# Designing a minibinder against MarR

The target is the multiple antibiotic resistance protein MarR from Pseudomonadota.

Target sequence: MDTPSETLSRISTGIFHANGLLTAWGDRFAADLGLTSSRWQMLGALAQAAAPQTSPQLGERMGMSRQGAQKQLNLLLADGLVAAADNPAHKRSPLYSLTADGAALYEKIHLRWMRQAEEWTADLDAEELAAAENVLRKLAEKVKAAG

Starting binder: MALKITKEELKQFFEKSAEKIKKSEGDPDSALAYLAAMYRQLKQAKESGGEFSAESEKTFIKLLKTKAKNLQKKGPSPEMEKVLEKIEKLLKSN

The predicted pose of the binder on its target:
Amino acid sequence: MDTPSETLSRISTGIFHANGLLTAWGDRFAADLGLTSSRWQMLGALAQAAAPQTSPQLGERMGMSRQGAQKQLNLLLADGLVAAADNPAHKRSPLYSLTADGAALYEKIHLRWMRQAEEWTADLDAEELAAAENVLRKLAEKVKAAG
Amino acid sequence: MALKITKEELKQFFEKSAEKIKKSEGDPDSALAYLAAMYRQLKQAKESGGEFSAESEKTFIKLLKTKAKNLQKKGPSPEMEKVLEKIEKLLKSN
Repeated sequence: MDTPSETLSRISTGIFHANGLLTAWGDRFAADLGLTSSRWQMLGALAQAAAPQTSPQLGERMGMSRQGAQKQLNLLLADGLVAAADNPAHKRSPLYSLTADGAALYEKIHLRWMRQAEEWTADLDAEELAAAENVLRKLAEKVKAAG
Repeated sequence: MALKITKEELKQFFEKSAEKIKKSEGDPDSALAYLAAMYRQLKQAKESGGEFSAESEKTFIKLLKTKAKNLQKKGPSPEMEKVLEKIEKLLKSN
């Protein structure tokens, strides 16, 4: 009944709505560990990276500006969750990685999240989840290409 | 070009994490979190390609397995069993 364009329009609106809901929920879910959704997401980006990252690299990974990523990194540095190292290729672009404490904090909230995700996915099928993941990835690629 | 984690950085991470596990014996959730962090770091180092010898990699994996089994004896849990299974799979992939 609906065209693909009409469906994509509703998906796009749904992404903004879900982002607001997940952000607020994540703030509450992680509060007892001293985390917000934003801090949790930065720890995750660092934990999942195979190598230390610059602020622009983290901004790209998280879909945020370099300045926004830097602001979050500064807060995590102050709390001892992230460490900065010299970058031989670019002296003004430090490389960031998790400390042992930052990595452990991420694992603690990640294990808690995985239990929640098991509950939430109990009535979702794997094909539905894979399709949603693929559409989100392709949409992000199209937006980046459109500049 | 992104820098890969070095053998010395991984060693320092493992040493710091092991200290935290020892200090967390009365808090099994914290000890498990540090163990899981060690596992992730080693898995990523292994997947990054040959920055260490295979002998050095096996040494880190054996140490990780020893820490995991010691923690399991003191406070077994389903989460601990999942982490231990991942560590054993890493050993077998060598």

All structures here are generated by modelling, and their binding effects are computed from those models rather than measured.

1. L3Y, in the binder's N-terminal loop, is predicted to weaken binding. Leucine rests against target P88 and L95, whereas tyrosine leaves both and only grazes target A51. The ring probably fits this nonpolar patch poorly. The starting design remains the baseline, the best design so far.

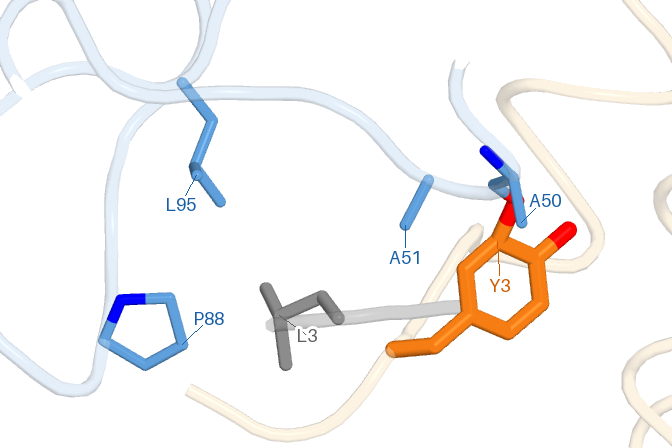
L3Y near target A50, A51, P88 and L95, with the old side chain gray, the new one orange and target residues blue. Only one of the repeated predictions is pictured each time, with dashes for its possible hydrogen bonds; the text goes by what most predictions agree on, which may be fewer bonds.

2. P3L's reverse, L3P, comes with a helix 2 mutation as L3P/Q44N, a candidate predicted to bind more tightly. Proline keeps the contact with target L95. Q44 hydrogen-bonds to the target backbone at A47, while the shorter asparagine bonds at both A47 and A49 and lies against A50. That extra bond may help, though neither mutation is tested alone. The pair becomes the baseline.

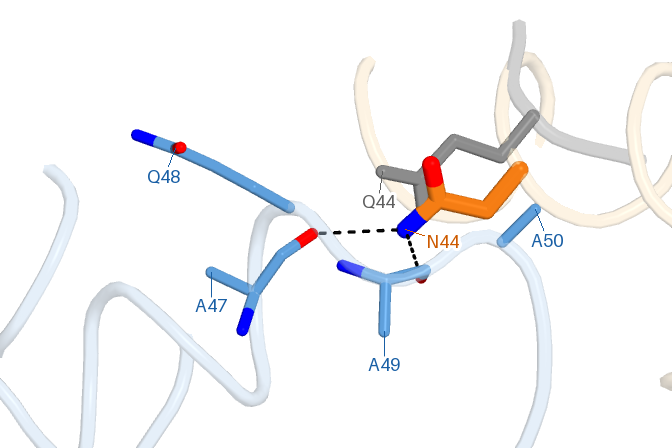
Q44N beside target A47, Q48, A49 and A50.

3. I5M/F13Y/S17A/A33G is expected to reduce affinity sharply. In helix 1, F13 covers target A100 and A103, but tyrosine keeps only A100. In helix 2, glycine gives up A33's packing against target A104 and K108. Positions 5 and 17 lose their faint contacts too. Thinner nonpolar packing is a plausible cause, and the mutations are dropped.

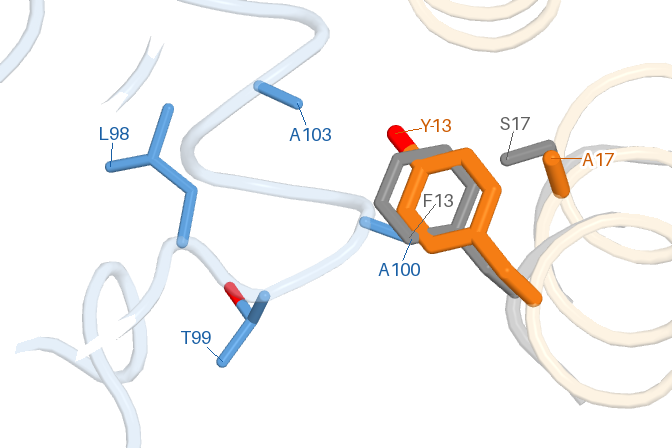
F13Y and S17A with target L98, T99, A100 and A103.

4. With A36M in helix 2, the binder is predicted to bind more weakly. Both side chains touch target E107, but helix 4 loses two salt bridges, from E79 to target R115 and from K82 to target E118. The extra bulk may nudge the binder out of position, so alanine stays.

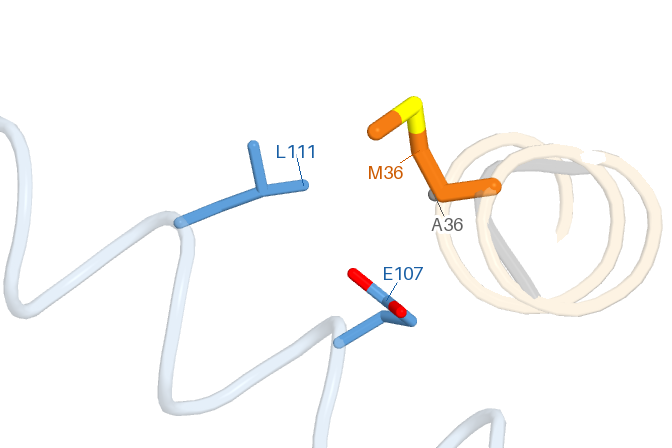
A36M near target E107 and L111.

5. N44F is predicted to weaken binding. Phenylalanine lies across target Q48, A49 and A50, but cannot replace the asparagine's hydrogen bonds. Exposed backbone here apparently needs a polar partner more than a hydrophobic cover. N44 is retained.

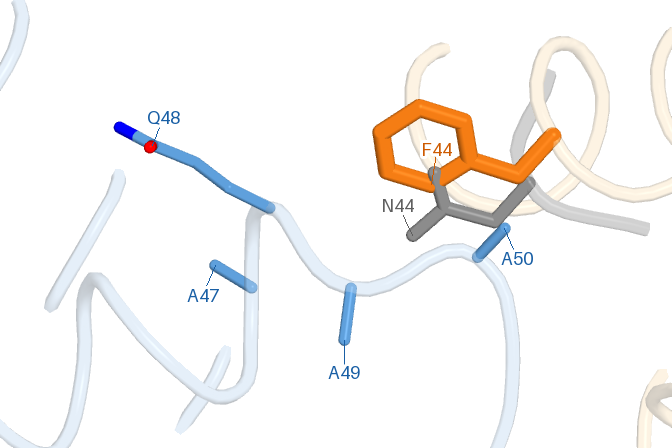
N44F against target A47, Q48, A49 and A50.

6. N70E, in helix 3, leaves predicted affinity essentially unchanged. Neither side chain has a lasting contact with the target, so the new charge has no evident partner. The baseline stands.

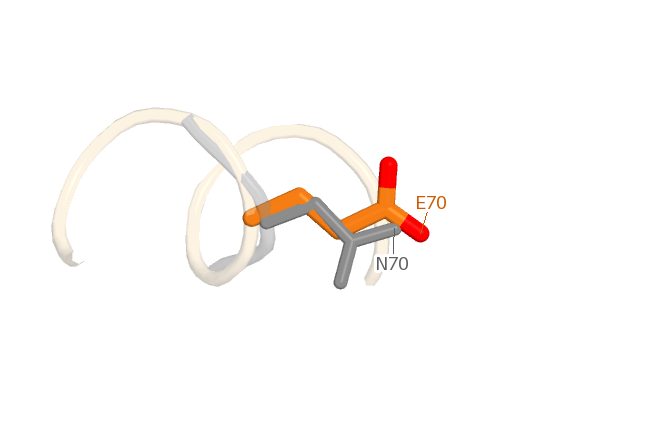
N70E, with no target residue near enough to show.

7. Y34R/R40V/E79D/K82A is predicted to bind far more weakly, and yields no reliable bound structure. In the baseline, Y34 on helix 2 covers target A100 and A104 and hydrogen-bonds to D101. Binder R40, E79 and K82 form salt bridges with target E107, R115 and E118, respectively. Disturbing all these at once probably leaves too little to anchor the binder, and the candidate is discarded.

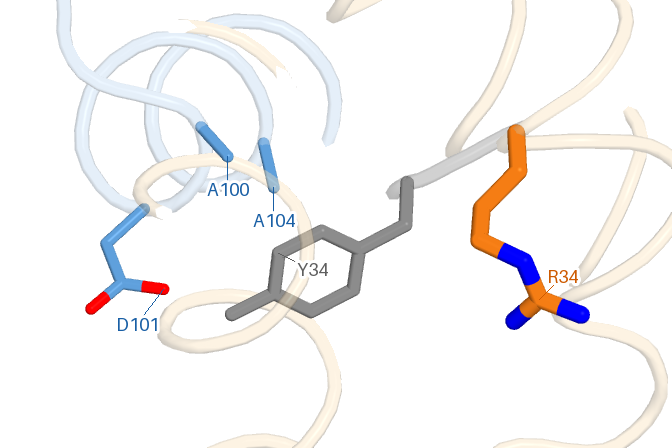
Y34R laid onto the baseline's pose, with target A100, D101 and A104.

8. A large drop in affinity is expected for K4N/S17D. Both positions are marginal to the interface, yet binder P3 comes off target L95 and F13 off A100 and A103, while R40 gains a hydrogen bond to target H110. Aspartate may be uncomfortable beside nonpolar A100, near the target's acidic D101, but its effect is not isolated. Neither mutation is kept.

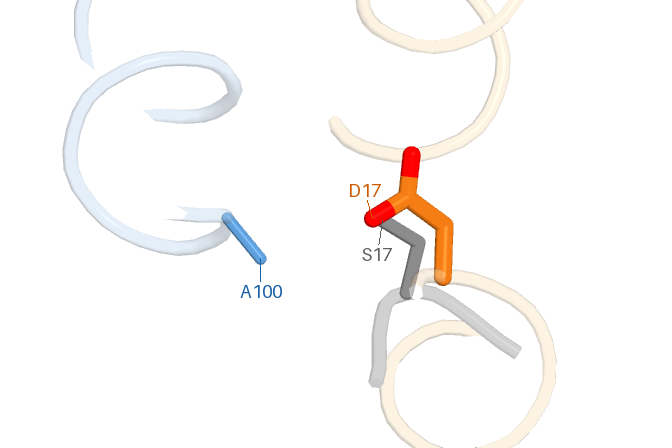
S17D next to target A100.

9. K20H/E47A is predicted to weaken binding. K20, in helix 1, forms a salt bridge with target D101, which the mostly neutral histidine reduces to a hydrogen bond. Binder position 47 only brushes target A50 either way, and binder S30 loses its hydrogen bond to target K108. The missing charge pair is a likely contributor, and the baseline holds.

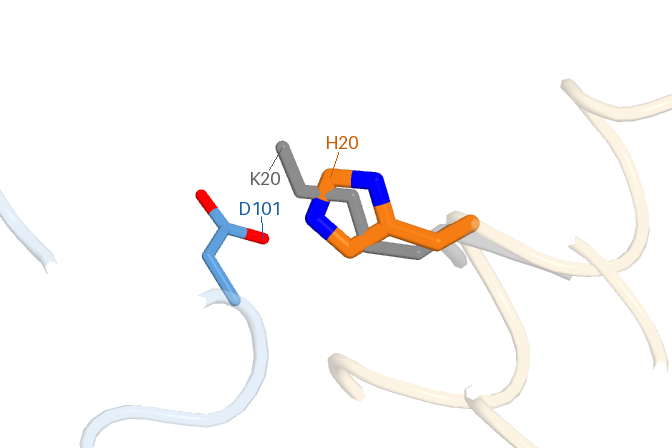
K20H facing target D101.

10. The helix 1 candidate F13L/S17E is expected to reduce affinity greatly, and the model finds no convincing way to dock it. It removes the ring that covers target A100 and A103 and again puts an acid at position 17. Either could be responsible, and both are dropped.

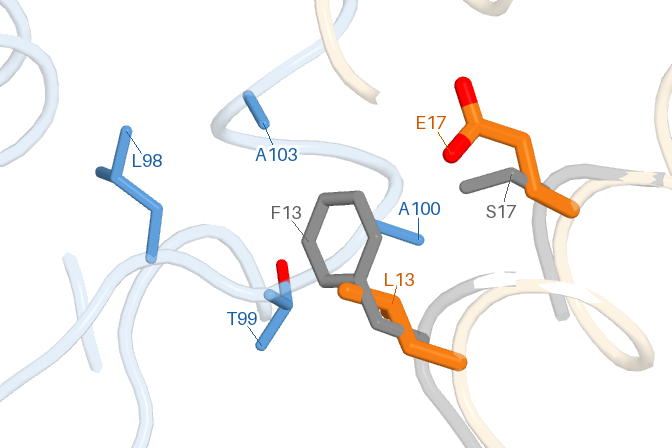
F13L and S17E with target L98, T99, A100 and A103.

11. A33L is predicted to strengthen binding. Leucine keeps the alanine's contacts with target A104 and K108 and adds E107, probably filling spare room along the nonpolar stems of those charged side chains. Elsewhere, binder I5 gains a backbone hydrogen bond with target A50, E9 meets P52, and R40 meets Y106. Binder P3 leaves target L95, F13 leaves A100, and S30 loses its bond to K108. L33 joins the baseline.

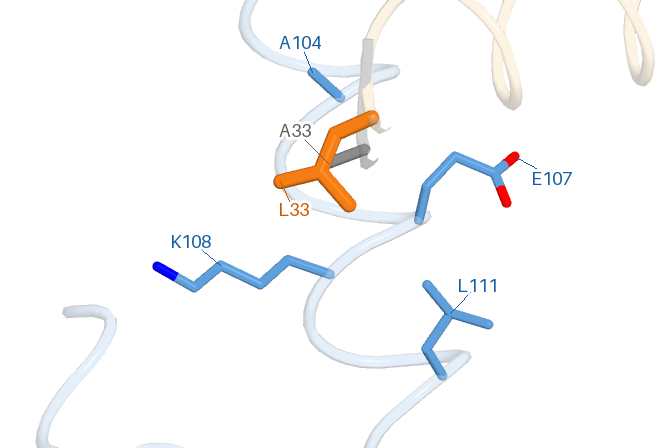
A33L among target A104, E107, K108 and L111.

12. P3L/L33A/N44Q/M80A is predicted to bind more weakly. Three mutations restore starting residues, and several earlier contacts return, but the gains that came with L33 disappear. Alanine at 80, in helix 4, also fails to reach target L111, which methionine touches. Losing L33 probably explains part of the decline. The baseline is unchanged.

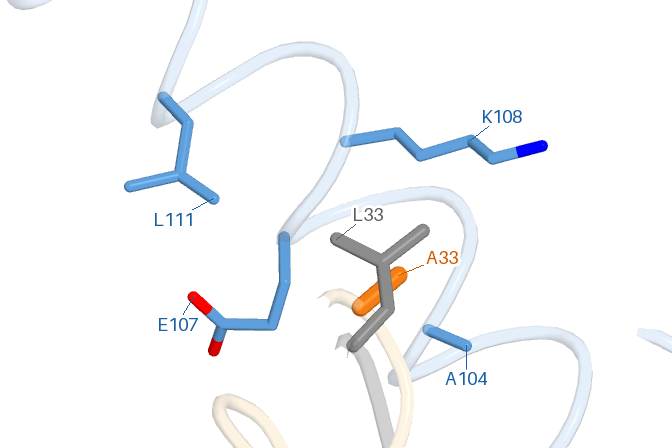
L33A with target A104, E107, K108 and L111.

13. For L33A/A37F, the prediction is much weaker binding, with no dependable placement on the target. L33A alone would simply recreate candidate 2, which docks, so the collapse points to A37F. This helix 2 alanine sits directly against target A103, apparently leaving no room for a ring. The candidate is set aside.

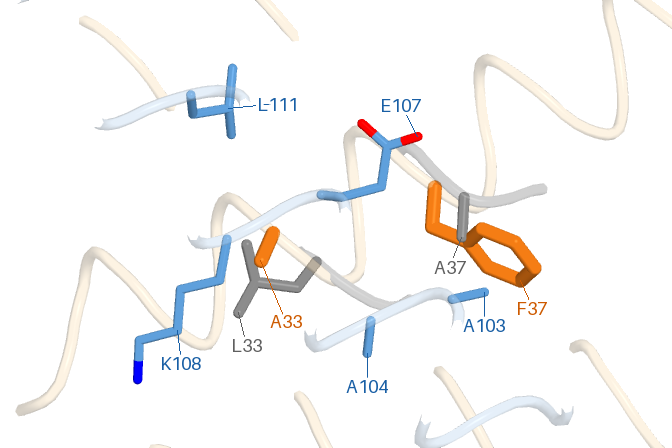
L33A and A37F with target A103, A104, E107, K108 and L111.

14. K4E/K20Y is expected to reduce affinity substantially. Tyrosine lies against target A100 and D101 but forfeits the lysine's salt bridge. Position 4 stays peripheral, although nearby I5 and E9 lose their hold on target A50 and P52. A few regained packing contacts evidently do not compensate. As in candidate 9, the result suggests that D101 prefers a positive partner. Both lysines stay.

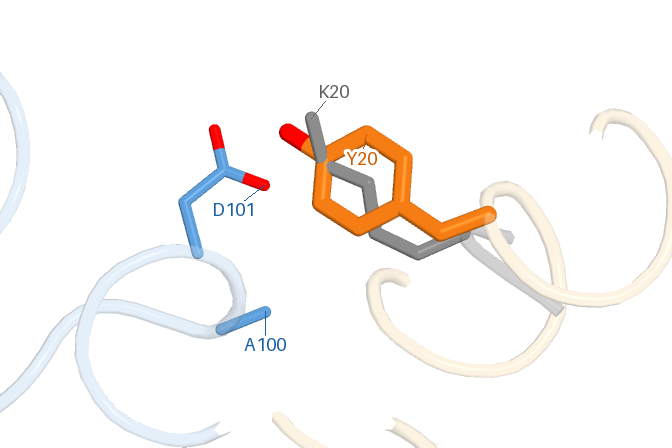
K20Y beside target A100 and D101.

15. A37G/Q41I/S48N/P76T is expected to enhance affinity. On helix 2, isoleucine packs against target A47 and A50, where glutamine had no stable contact. N48 hydrogen-bonds to the target backbone at Q48 and A49, where serine only skimmed A50. G37 eases off target A103, and loop position 76 remains out of contact. Binder I5 trades its backbone bond for packing on target A51. I41 and N48 are plausible contributors, but the four are tested only together, and all enter the baseline.

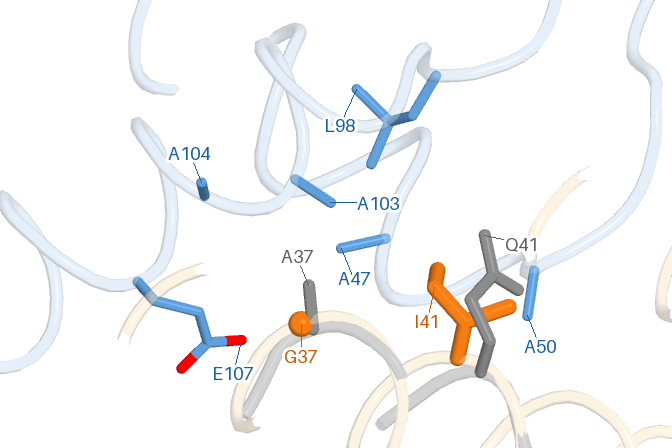
A37G and Q41I with target A47, A50, L98, A103, A104 and E107.

16. M1F/F13I/N48K/E79D is predicted to weaken binding severely. Isoleucine loses F13's contacts with target T99 and A103. K48 keeps only the backbone bond to target Q48 and brings a positive charge close to target R61. D79 preserves the salt bridge to target R115 without the packing, and F1 finds no partner. Lost packing and repulsion may both contribute, and nothing is carried forward.

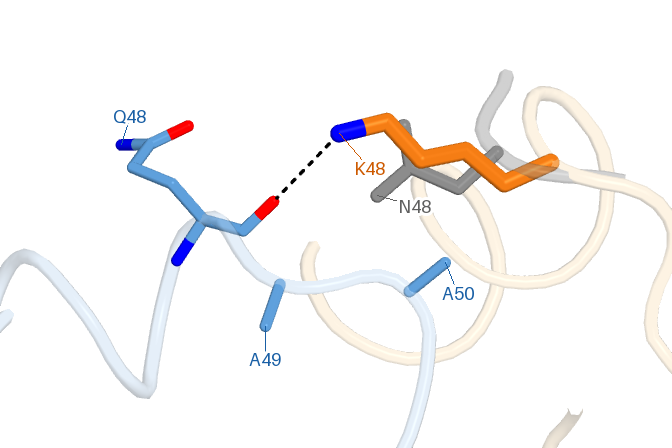
N48K near target Q48, A49 and A50.

17. Y34I/A36K is predicted to bind far more weakly, with no trustworthy model of the complex. Isoleucine cannot make the tyrosine's hydrogen bond to target D101. Lysine might seem a match for target E107, but it is long, and methionine already fared poorly at 36. The two effects cannot be separated, and the baseline stays.

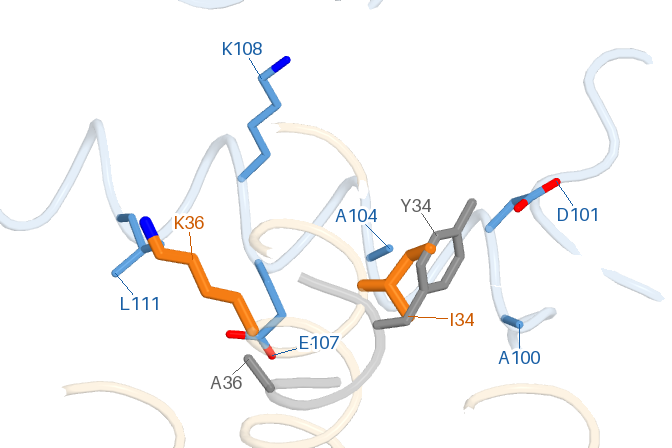
Y34I and A36K laid onto the baseline's pose, with target A100, D101, A104, E107, K108 and L111.

The best design is candidate 15, which carries L3P/A33L/A37G/Q41I/Q44N/S48N/P76T. It has a confidently modelled interface and is predicted to bind far more tightly than the start.

Final binder: MAPKITKEELKQFFEKSAEKIKKSEGDPDSALLYLAGMYRILKNAKENGGEFSAESEKTFIKLLKTKAKNLQKKGTSPEMEKVLEKIEKLLKSN

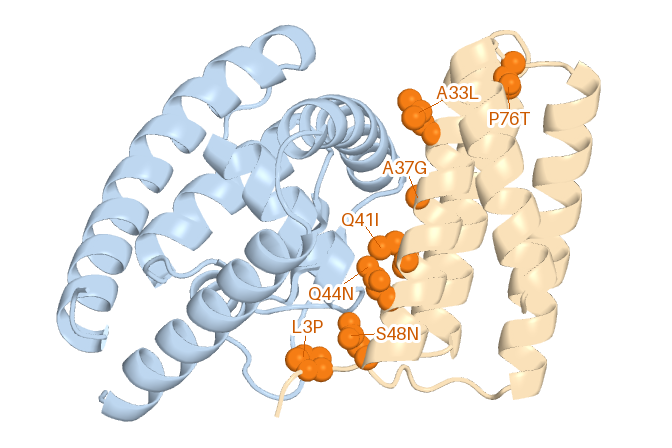
The final complex, with the target pale blue, the binder pale orange and side chains that differ from the start as orange spheres.

The predictions favor a binder whose helix 2 fits closely along the target's A100–K108 stretch. That means leucine at 33, tyrosine at 34 to pack and hydrogen-bond to target D101, and small residues at 36 and 37. Binder F13 covers target T99 and A103, and M80 and V83 cover target L111. Around target A47–A50, the favored combination is a hydrophobic residue at 41 with asparagines at 44 and 48 to bond to the backbone. Binder K20, R40 and E79 supply opposite charges for target D101, E107 and R115.

The models disfavor bulk at 36 or 37 and aromatic rings at 3 or 44. Replacing F13, K20 or Y34, placing an acid at 17, or putting a positive charge at 48 near target R61 also looks best avoided, though each was tried only alongside other mutations.